Target, an AsnC family transcriptional regulator from Variovorax (possibly a single domain): MSTDALAFCLDLGRAHASLTLKLDDDLGAFHGLNFADFTLLYMLLRAEQGRMPMVELARTLGLSMSALIRKMVLLEKTGLAERVEGSGNDTRRHAALRSGGRQLVRDAVTTVEAHCKEAVRCVDQRQLADAHELLRAL

Starting nanobody (VHH): QVQLVESGGGLVQAGGSLRLSCAASGFTVSRNDMYWYRQAPGKEREWVAAIYSDGDRTEYADSVKGRFTISRDNAKNTVYLQMNSLKPEDTAVYYCYVALFFDYWGQGTQVTVSA

Here is the predicted structure of the unmutated complex.
């Protein structure tokens, strides 16, 4: 066994869990949101016209389609997002951001950015760029 | 930096064929879902094809099924779109796309199909 690969994967998992815990605390306290749902809504906020195919969203977030559908049911109940039919040549179902979800994410971005800046405060720009490239390769 | 560079577009007569290429850098094509989209003048960008990282499973828009084939060469970090039996309505700028949490689009390559 290569200790470099195992050690890296375990450290990645620990770092993600630690950041997520802190983000969930603040997002919950200030916005009534958790980081996983923020991430989904942020993808939609950045998507063209505030919508994207469910299959693309699920795969980008690393979720099974069934897990994404469960999240969408909850987000629909709170009026933050909705599922919409595809149109034209693209018959795939889409997830779409509702106005309430758009406003919530815009308000929450400042909170998330502050935590992200703090989390990487001791990492110089070269290290951050290299780490980002590494993460994209996994 | 993530970069996608399309090539292989051009002018072709109806019924002809073209092969588009999308050279990728800054990420690994084999570990990501890759997509082709196209945009005709005055129209919204529309999905054309997808190739998924799990088992090279593919999907196509109904308008191109049976005529277009998406594929990839992982050693070259490149995605392809083979377009056969081209029709004037296939005229568009074709874009390579990957969603790595931030959407990354290529600059596009023009395909023009004359009657």

The site was largely helical, taking in target Thr39 to Arg46, Val55 to Leu61, and Arg136 near the C-terminus, along with a loop bearing Asn89, Asp90 and Arg92. Numbering ran sequentially along each chain, not by an antibody scheme. All structures and effects on binding were computed from a prediction of the interface, and none was measured.

The first mutant, p.Ala99Pro/p.Leu100Asn, altered the nanobody's CDR3, where Ala99 grazed target Thr60 and Leu100 lay against target Arg136. The modelled interaction got stronger, and this became the running best. Pro99 lightly touched target Met43, Met52, Glu56 and Thr60, while Asn100 brushed Met43 and Thr60. Proline may have stiffened the loop in a useful shape, but neither substitution was tested alone.

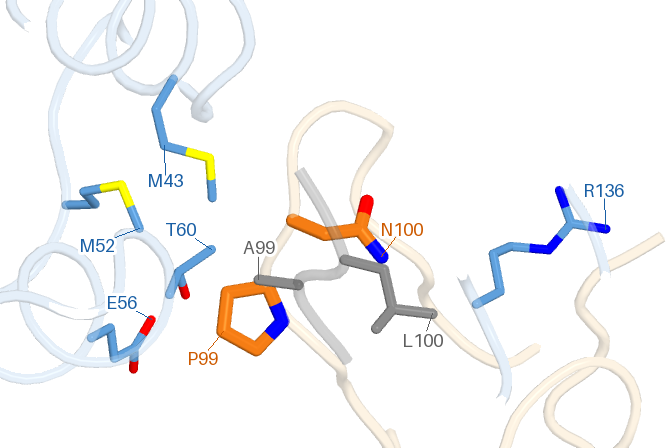
Substitutions p.Ala99Pro/p.Leu100Asn near target Met43, Met52, Glu56, Thr60 and Arg136, with old side chains gray, new ones orange and target residues blue. The close-ups each come from a single predicted structure, whose polar contacts are dashed; only those that persist from model to model count as bonds in the text.

In p.Phe101Val/p.Phe102Leu, two CDR3 rings became aliphatic. Phe101 had rested on target Thr39, Tyr42, Met43 and Leu61, and Phe102 had skimmed Arg46 and His132. Predicted affinity fell sharply, and the pair was dropped. The nanobody could not be placed reliably, perhaps because valine was too small to cover that largely nonpolar patch, though Leu102 may have contributed.

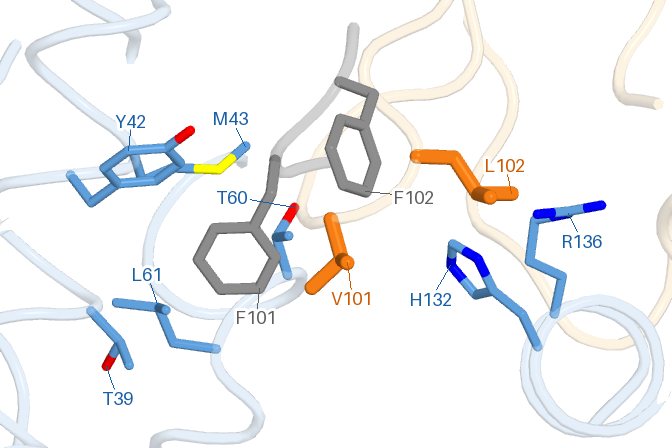
Substitutions p.Phe101Val/p.Phe102Leu, laid onto the earlier pose, near target Thr39, Tyr42, Met43, Leu61 and His132.

Mutant p.Tyr35Arg replaced a CDR1 tyrosine that leaned on target Glu56. It scored far below the running best and was discarded. No dependable pose emerged. Arginine might have paired with the glutamate, but it probably sacrificed flat ring packing and brought positive charge near target Arg92.

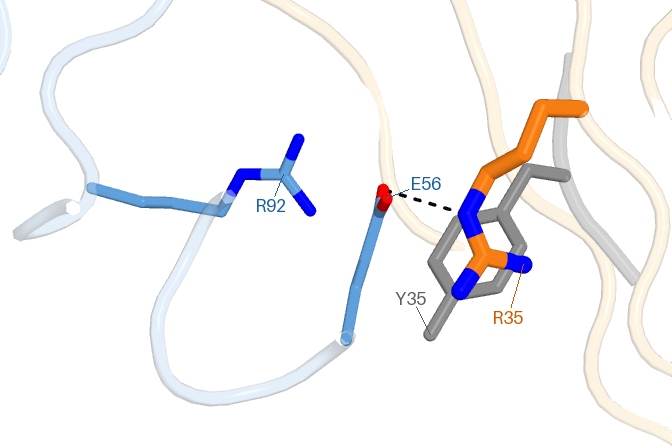
Substitution p.Tyr35Arg with target Glu56 and Arg92.

Next, p.Tyr52Leu/p.Phe101Ile changed CDR2 Tyr52, which lay against target Arg59, and Phe101 on the target's Met43 patch. The pair was predicted to impair binding severely and was not kept. The binding mode became uncertain, suggesting that branched aliphatic groups could not replace a ring at one or both positions.

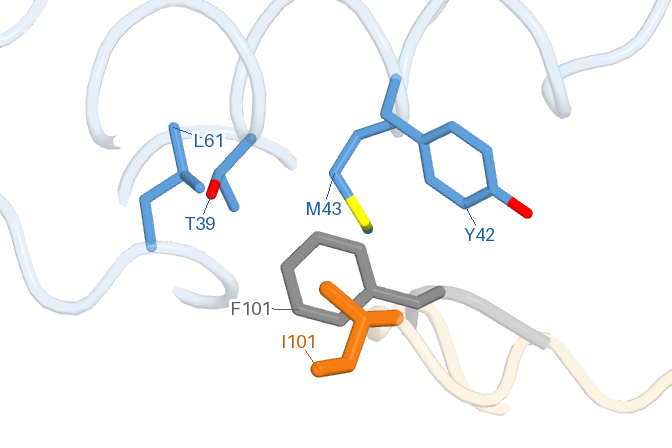
Substitution p.Phe101Ile with target Thr39, Tyr42, Met43 and Leu61.

Both tyrosines in p.Tyr35Trp/p.Tyr97Leu faced target Glu56, Tyr35 closely and Tyr97, in CDR3, only marginally. The modelled interface deteriorated greatly, so the running best stood. With no trustworthy pose, crowding by tryptophan could not be distinguished from the loss of Tyr97.

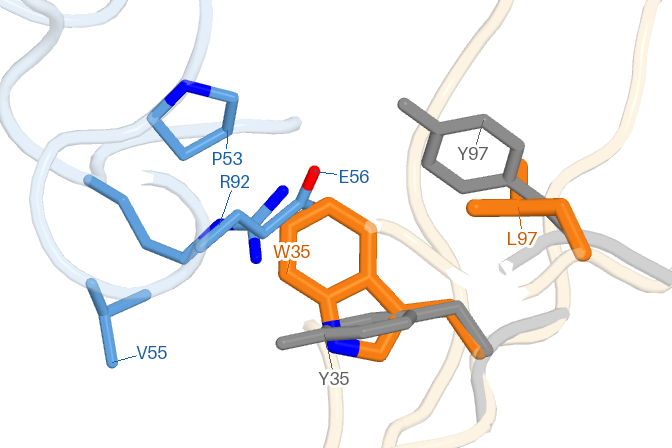
Substitutions p.Tyr35Trp/p.Tyr97Leu, laid onto the earlier pose, with target Pro53, Val55, Glu56 and Arg92.

Mutant p.Tyr52Lys changed only the CDR2 ring beside target Arg59. The modelled interaction became much weaker, and the lysine was rejected. The complex had no well-defined arrangement. An aromatic face can stack against arginine, whereas lysine presumably lost that packing and added repulsion.

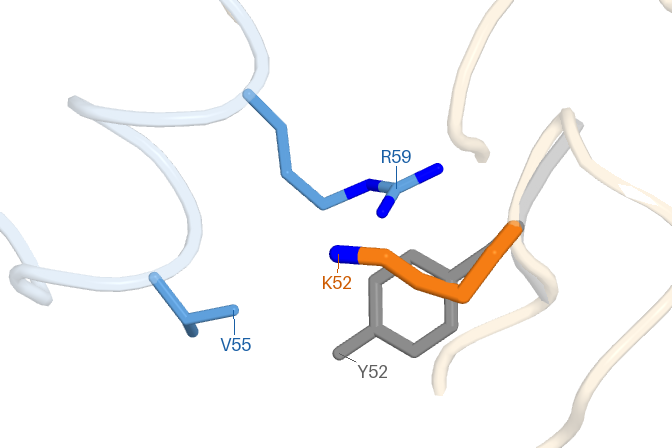
Substitution p.Tyr52Lys, laid onto the earlier pose, with target Val55 and Arg59.

In p.Gly26Glu/p.Asp103Leu, CDR1 Gly26 had been at the fringe of target Arg136, and CDR3 Asp103 had loosely met target Met43, Arg46 and Ala47. Predicted affinity rose, and both substitutions were carried forward. Glu26 made a salt bridge and a backbone hydrogen bond with target Arg136, despite nearing the like-charged Glu133. Leu103 settled against target Met43, Arg46, Ala47 and Met52, a surface likely to suit an uncharged group. Elsewhere, nanobody Arg45 paired with target Glu48, Tyr97 hydrogen-bonded to target Glu56, and Phe101 shifted from target Thr39 and Met43 toward Arg136. The gain could not be assigned to either substitution.

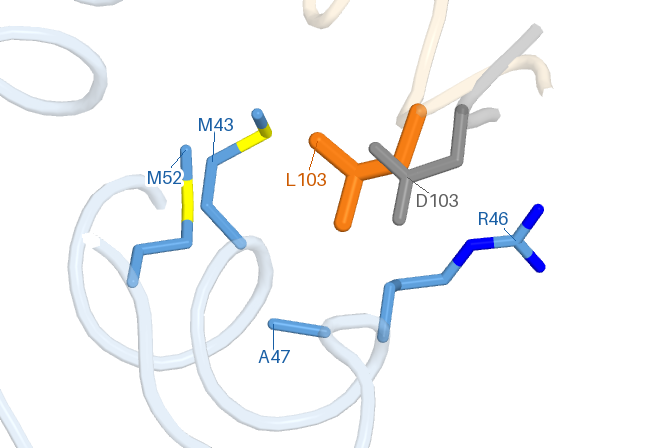
Substitution p.Asp103Leu with target Met43, Arg46, Ala47 and Met52.

Mutant p.Leu103His revisited the leucine now sitting on target Met43, Arg46, Ala47 and Met52. It scored above the running best and took its place. His103 kept that packing and added a hydrogen bond to the backbone of target Met43, so a ring with a polar nitrogen seemed to fit better than a purely greasy group. Nanobody Pro99 also closed on target Glu56 and gained a backbone hydrogen bond with Thr60, while Tyr97 lost its bond to Glu56.

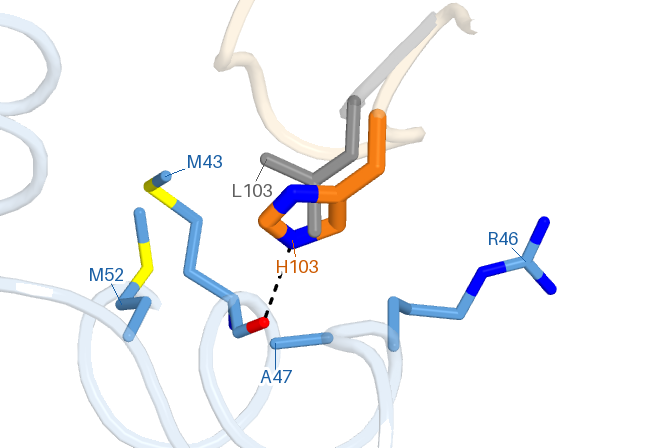
Substitution p.Leu103His with target Met43, Arg46, Ala47 and Met52.

Then p.Tyr97Leu was tried by itself, at a residue in slight contact with target Met52 and Glu56. Predicted affinity dropped steeply, and Tyr97 stayed. Leu97 had no consistent contact with the target. Nanobody Tyr37 lost its hydrogen bond to target Arg92, and Pro99 its packing on Glu56, hinting that Tyr97 had supported its neighbours.

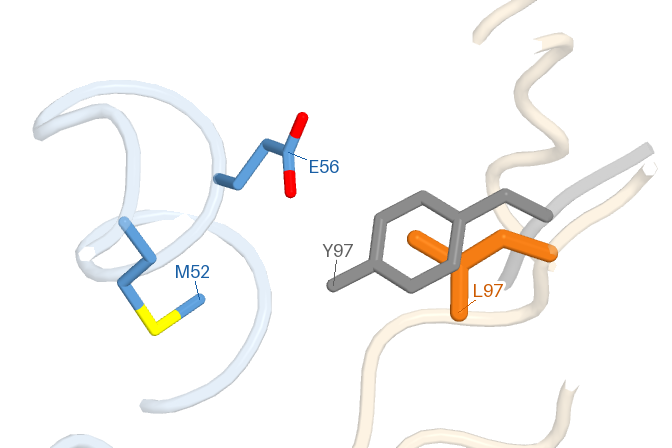
Substitution p.Tyr97Leu with target Met52 and Glu56.

Mutant p.Arg31Lys exchanged a CDR1 arginine that hydrogen-bonded to the backbone of target Ala137 and Leu138. Predicted binding was essentially unchanged, and the running best was retained. Lys31 only brushed those residues, so the hydrogen bonds apparently mattered little, at least while the positive charge remained.

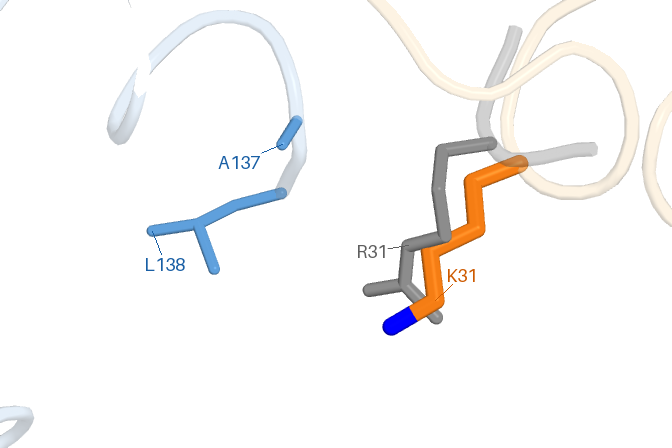
Substitution p.Arg31Lys with target Ala137 and Leu138.

With p.Tyr104Phe, a CDR3 residue grazing target Arg136 lost its hydroxyl. The mutant scored about level with the running best and was not adopted. Phe104 lay more snugly against Arg136, but neither that contact nor the hydroxyl appeared to count for much.

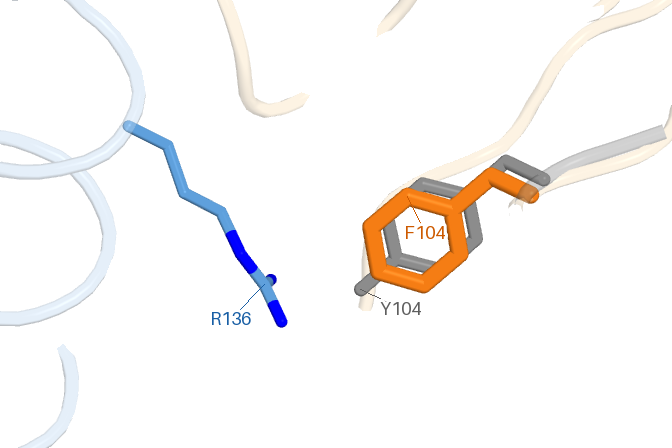
Substitution p.Tyr104Phe with target Arg136.

In p.Asp33Tyr/p.Pro99His, CDR1 Asp33 had formed a salt bridge with target Arg59, and Pro99 had engaged target Glu56 and Thr60. The modelled interface deteriorated badly, and both substitutions were abandoned. No convincing pose remained. The lost charge pair, a looser loop or the added bulk could each have been responsible.

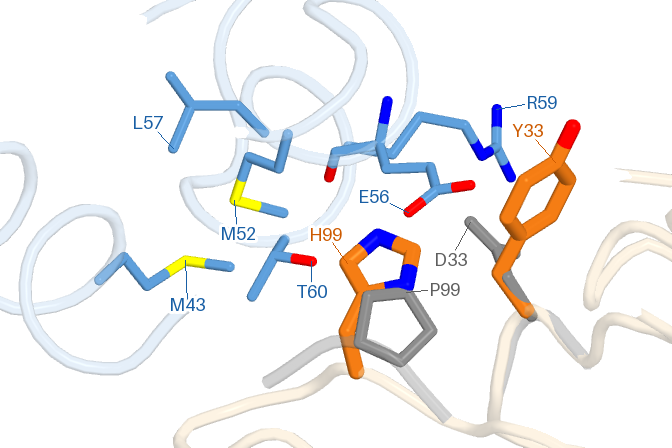
Substitutions p.Asp33Tyr/p.Pro99His, laid onto the earlier pose, near target Met43, Glu56, Arg59 and Thr60.

Mutant p.Tyr97Gly/p.Phe101Trp removed the side chain bordering target Met52 and Glu56 and enlarged the ring on target Thr39, Met43 and Leu61. It scored far below the running best and was set aside. Trp101 kept the same partners, but Gly97 made no lasting contact, and nanobody Tyr37 again lost its bond to target Arg92. The resemblance to p.Tyr97Leu pointed toward position 97, without clearing tryptophan.

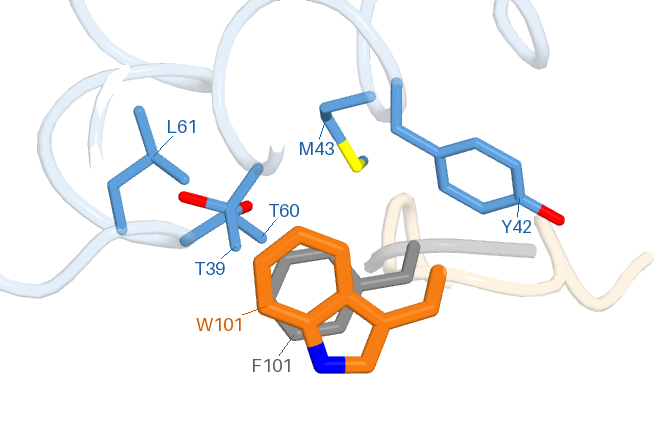
Substitution p.Phe101Trp with target Thr39, Tyr42, Met43, Thr60 and Leu61.

Mutant p.Tyr97Phe/p.Phe102Met altered Tyr97, still near target Met52 and Glu56, and Phe102, which now rested on target Tyr42. The modelled interaction got weaker, leaving the running best in place. Phe97 just reached target Glu56, and Met102 lay on Arg46 instead of Tyr42. Keeping a ring at 97 may explain why the loss was milder than with leucine, though the missing hydroxyl and the methionine could not be judged separately.

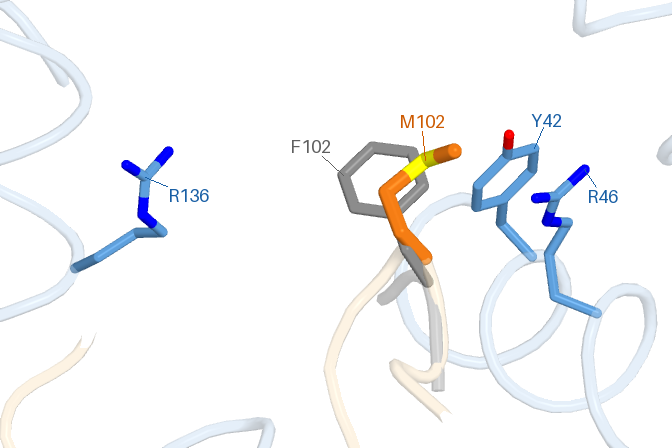
Substitution p.Phe102Met with target Tyr42, Arg46 and Arg136.

In p.Arg31Trp/p.Tyr97Val, the old arginine had bonded to the backbone of target Ala137 and Leu138, and the tyrosine had edged target Met52 and Glu56. The pair was predicted to impair binding heavily and was not carried forward. The nanobody's placement became unreliable. This fitted the other losses of the ring at 97, although the effect of Trp31 remained unknown.

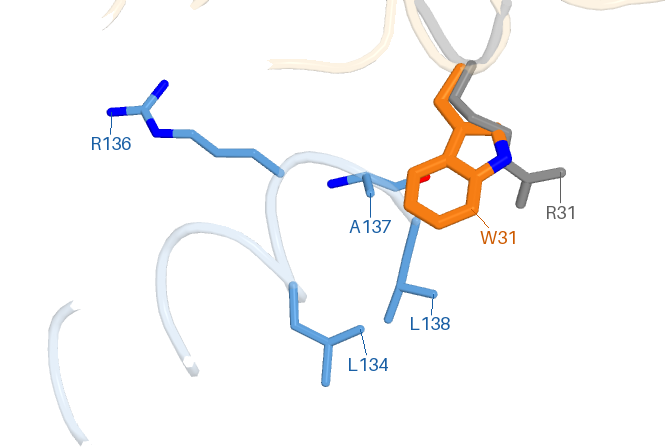
Substitution p.Arg31Trp, laid onto the earlier pose, with target Leu134, Arg136, Ala137 and Leu138.

The best design overall carried p.Gly26Glu/p.Ala99Pro/p.Leu100Asn/p.Asp103His. It scored far above the start, with moderate confidence in its predicted interface.

Final sequence: QVQLVESGGGLVQAGGSLRLSCAASEFTVSRNDMYWYRQAPGKEREWVAAIYSDGDRTEYADSVKGRFTISRDNAKNTVYLQMNSLKPEDTAVYYCYVPNFFHYWGQGTQVTVSA

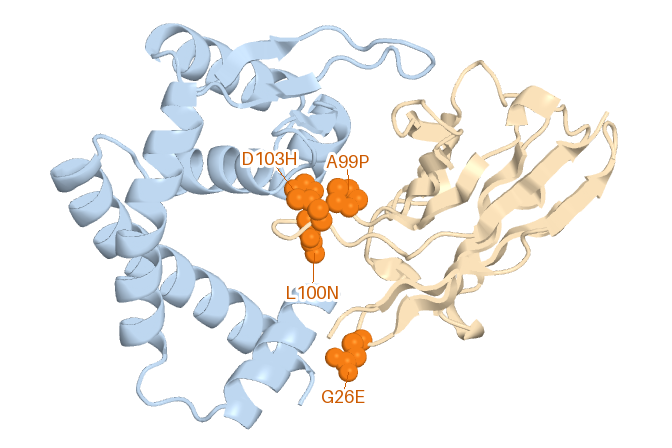
The final complex, with the target pale blue, the nanobody pale orange and side chains differing from the start as orange spheres.

The predictions favored an aromatic-rich nanobody face. Tyr35 met target Glu56, and Tyr52 met target Arg59, which also paired with nanobody Asp33 and Asp54. Framework Tyr37, Glu46 and Trp47, none of them varied, held the target's Asn89 to Arg92 loop. In CDR3, Phe101 covered target Thr39, Met43 and Leu61, and Phe102 met Tyr42, though neither was changed alone. The clearest gain in predicted binding was histidine at nanobody position 103, combining packing with a hydrogen bond to the target's Met43 backbone. Pro99, Asn100 and Glu26 were favored only within paired substitutions, while Lys31 and Phe104 were tolerated. The predictions argued against positive charge at nanobody positions 35 and 52, more tentatively against aliphatic residues at 101, and consistently against losing Tyr97, however slight its direct contact looked.